Scientist: The target is a putative signal transducing protein from Alphaproteobacteria: MKEVLRTNDPVRLSYAQSLLNDAGIEGVVLDEGMSTLYGGGLPFIKRRLMVVDEDEAEALRLLAEALPEEE

The starting antibody Fv, numbered sequentially along each chain (prefixed H: and L:, with target residues unprefixed), is: VH: DVQLQESGPGLVKPSQSLSLTCSVTGYSITGGSYWSWIRQFPGNKLEWMGYIKYDGSTEFNPSLKSRFSITRDTSKNQFFLKLNSVTTEDTATYYCTRLDFRFDIMKFWGQGTSVTVSS VL: DIQLTQTTSSLSASLGDRVTISCRASQDIGDELNWYQQKPDGTVKLLIYYASNLQSGVPSRFTASGSGRDYSLAISNLEQEDIATYFCQQDFTLPRTFGGGTKLEIK

The two are predicted to dock like this:
């Protein structure tokens, strides 16, 4: 499995999942929990969007194109 | 290519407000990225000040409290820093940055602009 | 806030050398540490993201490792262009924080 996005932004995650689904790519979301024992600040709770190795290149391409406002 | 350029006054008097502009070319600030301000004090210490998201919402370093704001003008593709009630401790080089969409890392940096707070 | 300590503030080496720059976090931050290069003219460039991932366009002589609290950046086969200050930075908690920097000079 390869990581193609890591974000604490639920809108970004939902958008990325929708793009992968539309392209027939299965994405798996892994939660990356914070250490809960001790810390000085508010931890980021990030989610990791994972694809199978074979889909990485296409997924990264689709996520780059999915930023058309970035053009 | 994405380019960021800081601009604004190099000298500000204590108790006044500091205002800086980040002009962005090659990428829309309403795209999927976050946009941040970083400052570097004399002696090299870097401080993350905060960011504005593609939707206009913001998150700030708590150490700046209510003194600091980030706004934007989407028609000019610019975002702005305002820091109120400055002191000599706000003397720094100020950078604007774009965070990468996929990984939220400060990948793209402006050249930096030097600001001195002095009587 | 998470403190990042780069205990070596200045470091001299010769062309072709290998150097290692250390960064220690005040708590476990997993893999959420990045490395930046700041050239003498003030320009800043991302080198490494999430502990060990080499940013596109960065020479492969830059490598990094670490987890938990301890991280390092290694530069092999030093070149003149590597004269810079190197900063670590964490993304684990707000506020994002930086190490104090390590200035590399070529003698």
């Amino acid at each position: 499995m390869k990581e193609v996005l890591r974000t604490n932004d639920p809108v970004r995650l939902s958008y990325a999942q929708s793009l992968l689904n539309d392209a027939g790519i299965e994405g798996v979301v892994l939660d990356e929990g914070m250490s809960t024992l001790y810390g000085g600040g508010l931890p980021f709770i990030k989610r990791r969007l994972m694809v199978v190795d074979e889909d990485e290149a296409e997924a990264l391409r689709l996520l780059a194109e999915a930023l058309p406002e970035e053009e | 290519d994405v380019q960021l350029q800081e601009s604004g006054p190099g000298l500000v008097k204590p108790s006044q407000s500091l205002s800086l502009t980040c002009s962005v070319t090659g990428y829309s600030i309403t795209g999927g990225s976050y946009w941040s301000w970083i400052r570097q004090f004399p002696g090299n210490k870097l401080e993350w000040m905060g960011y504005i998201k593609y939707d206009g919402s913001t998150e700030f370093n708590p150490s700046l409290k209510s003194r600091f704001s980030i706004t934007r003008d989407t028609s000019k593709n610019q975002f702005f820093l305002k820091l109120n009630s400055v002191t000599t401790e706000d003397t720094a080089t100020y950078y604007c940055t774009r965070l990468d969409f996929r990984f939220d890392i400060m990948k793209f940096w402006g050249q930096g602009t030097s600001v001195t707070v002095s009587s | 806030d998470i403190q990042l300590t780069q205990t070596t503030s200045s470091l001299s080496a010769s062309l072709g050398d290998r150097v290692t720059i250390s960064c220690r976090a005040s708590q476990d931050i997993g893999d959420e540490l990045n490395w930046y290069q700041q050239k003498p003219d003030g320009t800043v460039k991302l080198l490494i993201y999430y502990a060990s991932n080499l940013q596109s366009g960065v020479p492969s002589r830059f490598t990094a490792s670490g987890s938990g609290r301890d991280y390092s950046l290694a530069i092999s086969n030093l070149e003149q262009e590597d004269i810079a200050t190197y900063f670590c930075q964490q993304d684990f908690t707000l506020p994002r924080t930086f190490g104090g920097g390590t200035k590399l000079e070529i003698k």

Colleague: Every structure, and every gain, loss or tie, is computed rather than measured.

Scientist: Is H:Phe101→Glu/H:Asp104→Glu/H:Ile105→Val bad news for binding?

Colleague: Yes, predicted binding suffers. In the starting CDR-H3, H:Phe101 rests against Leu5, Arg12 and Leu67, while H:Asp104 hydrogen-bonds to Thr7 and pairs with Arg12. H:Ile105 has no stable contact. The variant cannot be placed reliably. A charge beside two leucines may be costly, but no substitution is tested alone.

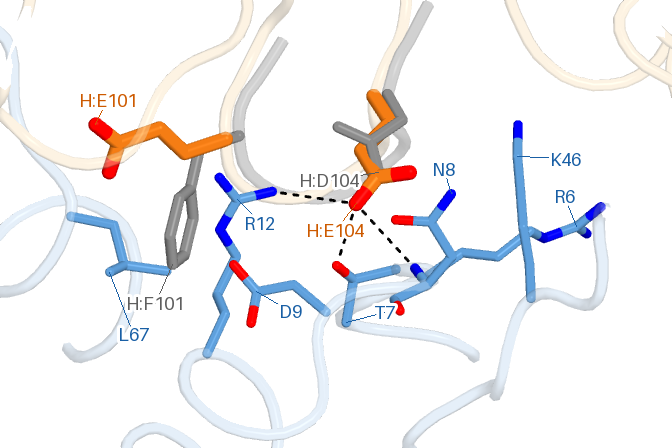
H:Phe101→Glu/H:Asp104→Glu near Thr7, Arg12 and Leu67, with old side chains gray, new ones orange and target residues blue. Throughout, dashed lines are the polar contacts of just the one model drawn; the description keeps to bonds found in a majority of the models.

Scientist: Does H:Arg98→Leu/L:Asp91→Leu favor binding or disfavor it?

Colleague: Neither, the predictions suggest, so the working design stays. Neither residue at H:98 consistently touches the target, and L:91 bonds to Lys46 through its backbone, which leucine preserves.

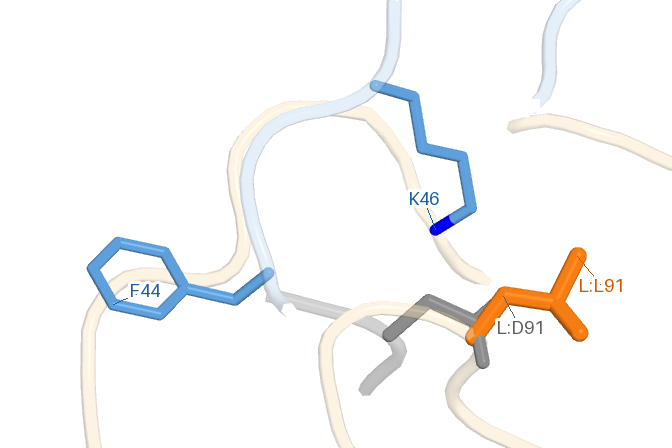
L:Asp91→Leu near Phe44 and Lys46.

Scientist: Gain, loss or no change from H:Tyr54→Gln/L:Asp31→Arg/L:Thr93→Ser?

Colleague: A large predicted loss, with no dependable pose. Beforehand, H:Tyr54 hydrogen-bonds to Asp9, L:Asp31 forms a salt bridge with Arg6, and L:Thr93 has no regular partner. Arginine facing Arg6 could turn attraction into repulsion, though losing the tyrosine may also matter.

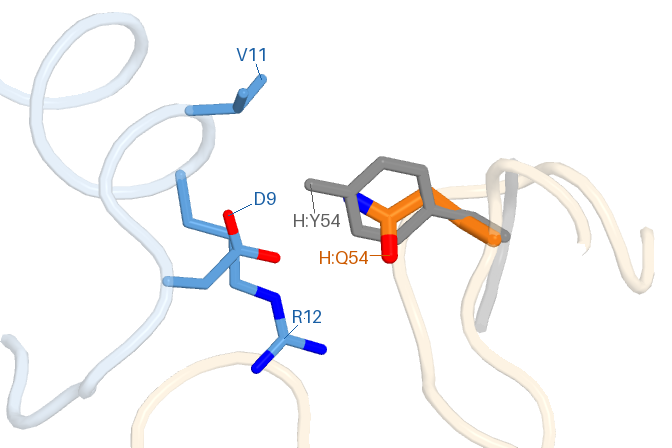
H:Tyr54→Gln overlaid on the earlier pose, near Asp9, Val11 and Arg12.

Scientist: Does L:Tyr50→Phe/L:Phe92→Tyr improve binding?

Colleague: Yes, in the predictions, and this becomes the working design. The ring at L:50 still lies against Arg6 without its hydroxyl. The pose shifts, and L:92 goes from grazing Phe44 to grazing Met34, Ser35, Thr36 and Lys46. Either substitution could be responsible.

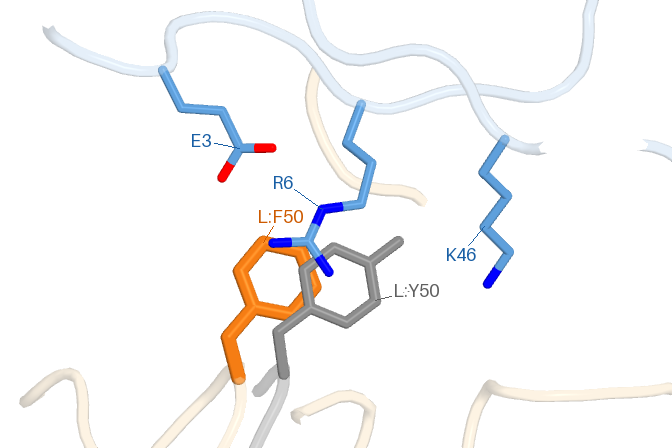
L:Tyr50→Phe near Glu3, Arg6 and Lys46.

Scientist: Is H:Tyr27→Arg better than the working design, worse, or the same?

Colleague: About the same, as modelled, so it is not kept. Either side chain at this CDR-H1 position leans on Pro68, suggesting that contact needs no ring.

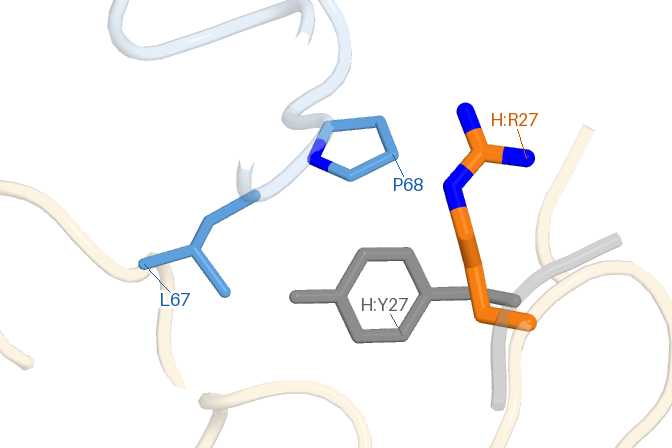
H:Tyr27→Arg near Leu67 and Pro68.

Scientist: Does H:Tyr54→Gln/L:Phe50→Asp make the binder stick better?

Colleague: No, predicted binding is far worse, and the pose is uncertain. The tyrosine bonding to Asp9 and the ring against Arg6 both go. Aspartate might in principle pair with Arg6, but it does not rescue this combination.

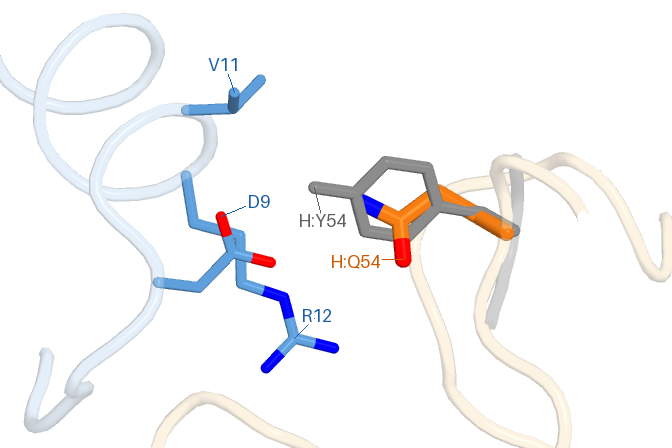
H:Tyr54→Gln superimposed on the earlier pose, beside Asp9, Val11 and Arg12.

Scientist: Is H:Phe101→Gln bad news?

Colleague: No, good news: predicted binding rises, and glutamine is carried forward. It gives up Leu5 but keeps contact with Arg12, Leu67 and Glu69, and its amide hydrogen-bonds to the backbone of Leu67 and Pro68. Phenylalanine's ring cannot make those bonds, which may explain the gain. The pose also shifts, bringing H:Val2 against Glu70.

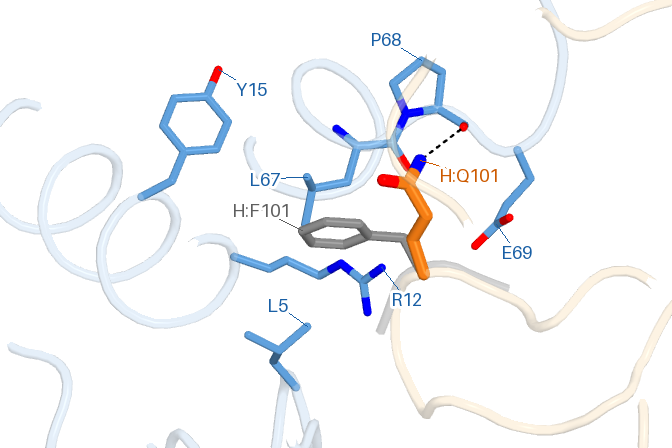
H:Phe101→Gln among Leu5, Arg12, Leu67, Pro68 and Glu69.

Scientist: Does H:Gln101→Leu/L:Phe50→Tyr favor binding or disfavor it?

Colleague: It strongly disfavors predicted binding, leaving no trustworthy pose. Leucine lacks the amide that bonds to Leu67 and Pro68, and tyrosine restores a hydroxyl to the ring beside Arg6. This round cannot separate their effects.

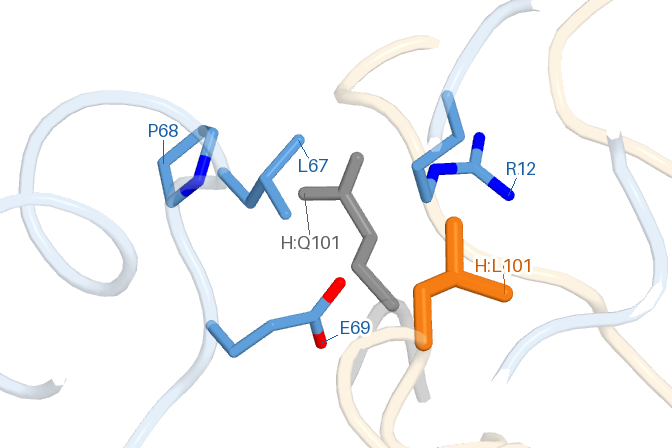
H:Gln101→Leu near Arg12, Leu67, Pro68 and Glu69.

Scientist: Gain, loss or no change from H:Ser33→Asp?

Colleague: A large computed loss. This CDR-H1 serine only brushes Arg12, and the variant has no reliable placement. Perhaps a carboxylate fits poorly here or is repelled by Glu69, but the contacts do not settle it.

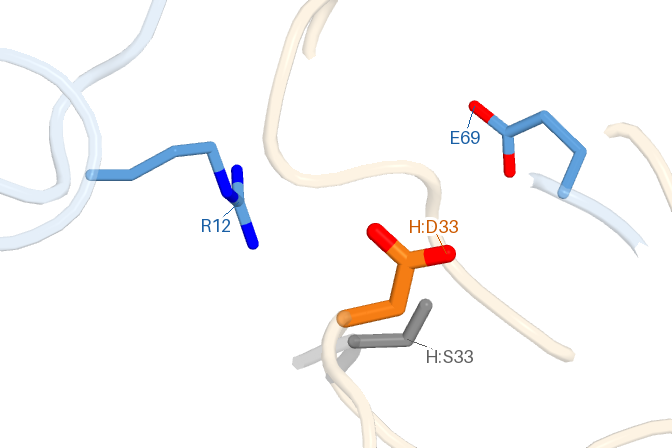
H:Ser33→Asp overlaid on the earlier pose, near Arg12 and Glu69.

Scientist: Does L:Leu94→Arg improve binding?

Colleague: No, it is predicted to be roughly neutral, so leucine stays. Arginine keeps the Phe44 contact and adds packing and a backbone hydrogen bond with Leu42. Its CDR-L3 neighbors gain contacts too, while H:Phe103 loses a bond to Lys46. Extra contacts need not mean a better design.

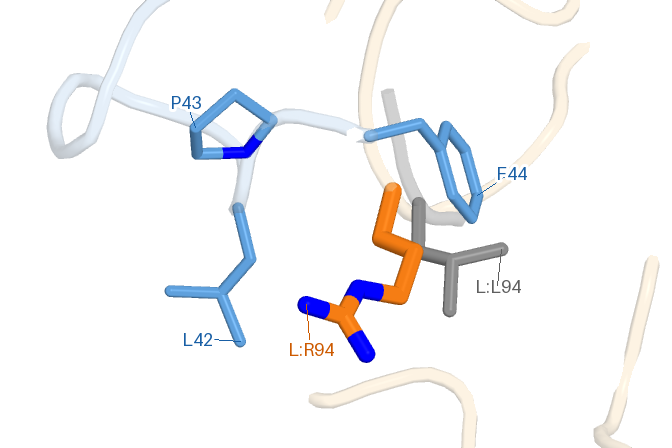
L:Leu94→Arg beside Leu42, Pro43 and Phe44.

Scientist: Is H:Tyr54→Leu better, worse or the same?

Colleague: Worse, by prediction. The CDR-H2 tyrosine both presses against Asp9 and hydrogen-bonds to it, whereas leucine makes no lasting contact. A new bond from H:Tyr51 to Asn8 apparently fails to compensate, so tyrosine's reach and hydroxyl probably matter.

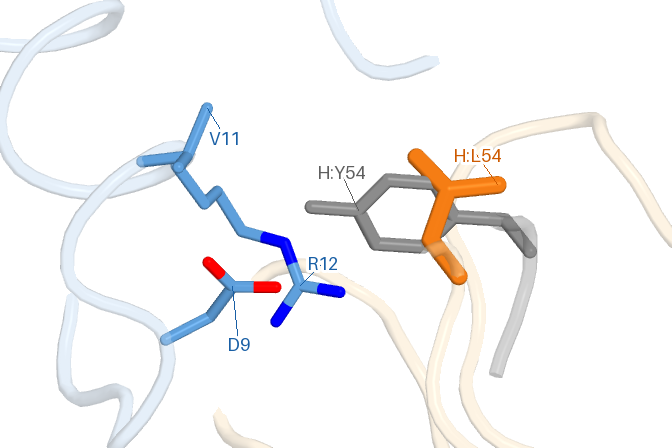
H:Tyr54→Leu near Asp9, Val11 and Arg12.

Scientist: In your view, does H:Ser28→Tyr make the binder stick better?

Colleague: No, expected binding stays roughly where it was, and serine remains. The backbone bond to Glu71 survives, and the ring's added packing there brings no evident benefit.

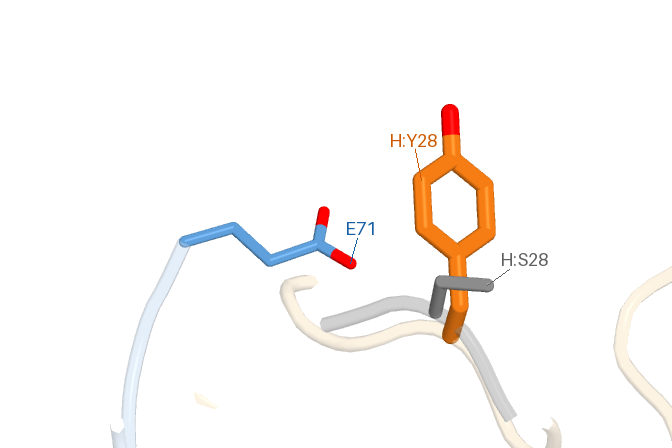
H:Ser28→Tyr beside Glu71.

Scientist: Is H:Tyr34→His/H:Tyr54→Trp bad news?

Colleague: Yes, predicted binding suffers badly. Both tyrosines touch and hydrogen-bond to Asp9. Histidine keeps only the packing, while tryptophan keeps the bond but rests on Val11. The fit around Asp9 may be disturbed, though these modest changes hardly explain so large a drop.

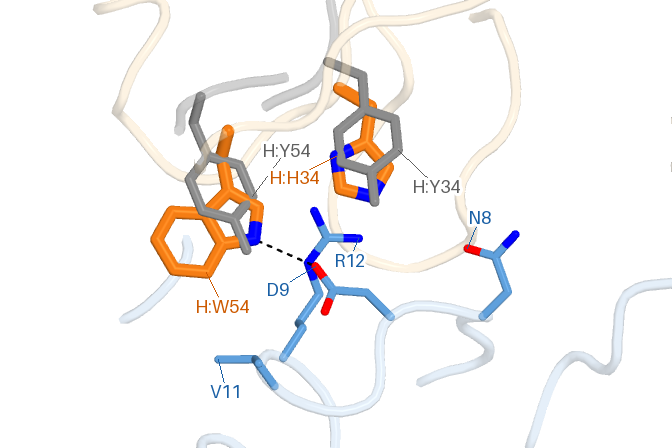
H:Tyr34→His/H:Tyr54→Trp around Asn8, Asp9, Val11 and Arg12.

Scientist: Does H:Ser28→Ile favor binding or disfavor it?

Colleague: Neither, it seems from the predictions, and it is not adopted. The bond to Glu71 disappears, as does the backbone bond from H:Gly32 to Arg12, so both look dispensable here.

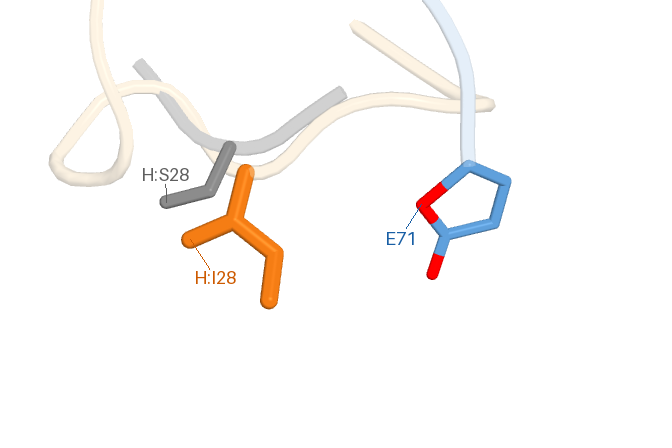
H:Ser28→Ile beside Glu71.

Scientist: Gain, loss or no change from H:Gly32→Asp/H:Tyr54→Leu?

Colleague: A large predicted loss, without a credible pose. Removing the tyrosine at Asp9 hurts less with H:Tyr54→Leu alone, so aspartate probably adds harm. The glycine's backbone bonds to Arg12, and a side chain there might crowd or distort the loop.

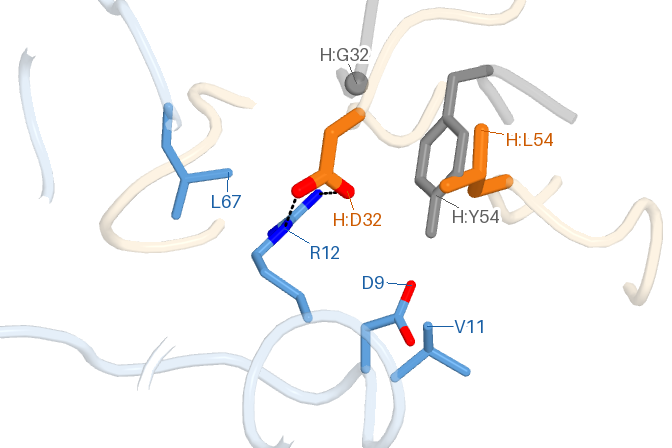
H:Gly32→Asp/H:Tyr54→Leu overlaid on the earlier pose, near Asp9, Val11, Arg12 and Leu67.

Scientist: Does H:Tyr34→Thr/H:Gln101→Leu/L:Ile29→Asn improve binding?

Colleague: Yes, as computed, and all three enter the working design. Threonine gives up tyrosine's hold on Asp9. Leucine loses glutamine's bonds to Arg12, Leu67 and Pro68 but still nestles against Arg12, Leu67 and Glu69. L:29 has no stable contact before or after. These contacts do not explain the gain. Leucine at H:101 fares badly alongside L:Phe50→Tyr, so the accompanying substitutions seem to matter.

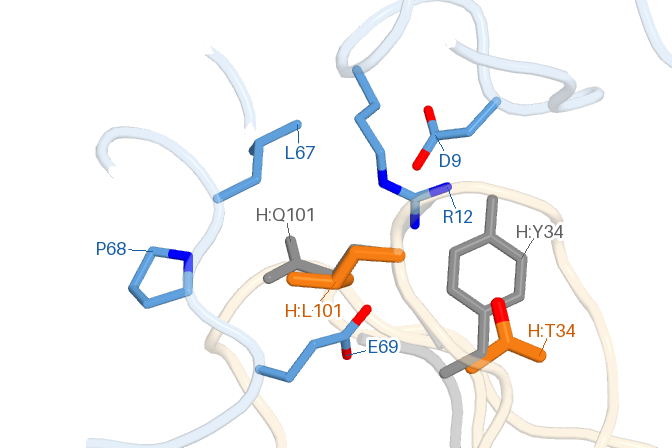
H:Tyr34→Thr/H:Gln101→Leu near Asp9, Arg12, Leu67 and Glu69.

Scientist: Is H:Ser28→Gln/H:Phe108→Glu/L:Thr93→Val better, worse or the same?

Colleague: About the same in the predictions, so none is kept. H:28 loses its Glu71 bond, H:108 loses a faint touch on Glu69, and L:93 still skims Phe44. New hydrogen bonds elsewhere, to Arg12, Pro68 and Glu69, may offset the losses.

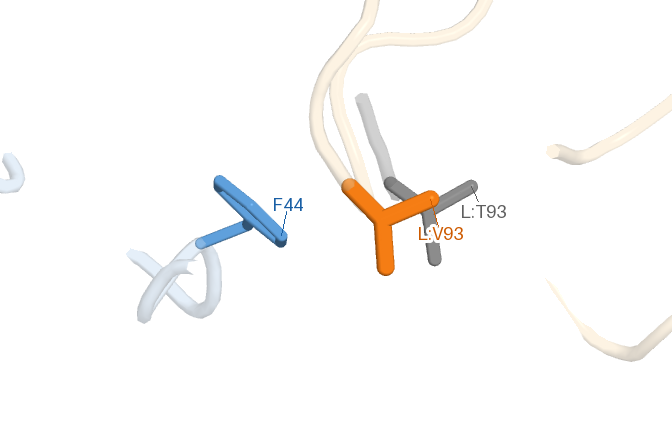
L:Thr93→Val beside Phe44.

Scientist: Which design is best overall?

Colleague: The one carrying H:Tyr34→Thr/H:Phe101→Leu/L:Ile29→Asn/L:Tyr50→Phe/L:Phe92→Tyr. It is predicted to bind far better than the start, with a confidently modelled interface: VH: DVQLQESGPGLVKPSQSLSLTCSVTGYSITGGSTWSWIRQFPGNKLEWMGYIKYDGSTEFNPSLKSRFSITRDTSKNQFFLKLNSVTTEDTATYYCTRLDLRFDIMKFWGQGTSVTVSS VL: DIQLTQTTSSLSASLGDRVTISCRASQDNGDELNWYQQKPDGTVKLLIYFASNLQSGVPSRFTASGSGRDYSLAISNLEQEDIATYFCQQDYTLPRTFGGGTKLEIK

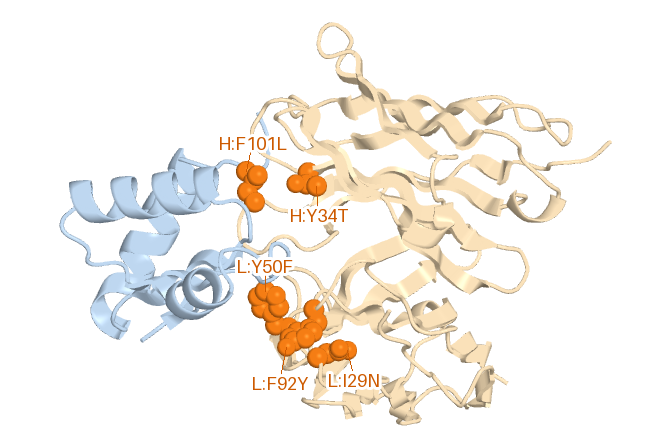
The final complex, with the target pale blue, the binder pale orange and side chains that differ from the start as orange spheres.

Scientist: What does this target want from a binder?

Colleague: The predictions favor a CDR-H3 lying along the target's strand, with H:Arg102 pairing backbone to backbone with Arg6 and H:Phe103 covering Leu5 and Arg6. Acidic side chains meet the target's basic ones: H:Asp104 at Arg12, and L:Asp31 and L:Glu32 around Arg6 and Lys46. These are recurring contacts, not individually tested requirements.

They also favor tyrosine at H:54 for Asp9, and phenylalanine at L:50 against Arg6, together with tyrosine at L:92. Beside Arg12, Leu67 and Glu69, H:101 can be glutamine or, in suitable company, leucine. H:27, H:28 and L:94 tolerate the substitutions tried without benefit.

The predictions argue against replacing H:Tyr54 or putting aspartate at H:33, and probably at H:32, where the small original residues fare better. Less certainly, since the evidence comes from combinations, they disfavor arginine at L:31 and acidic side chains at H:101 or L:50.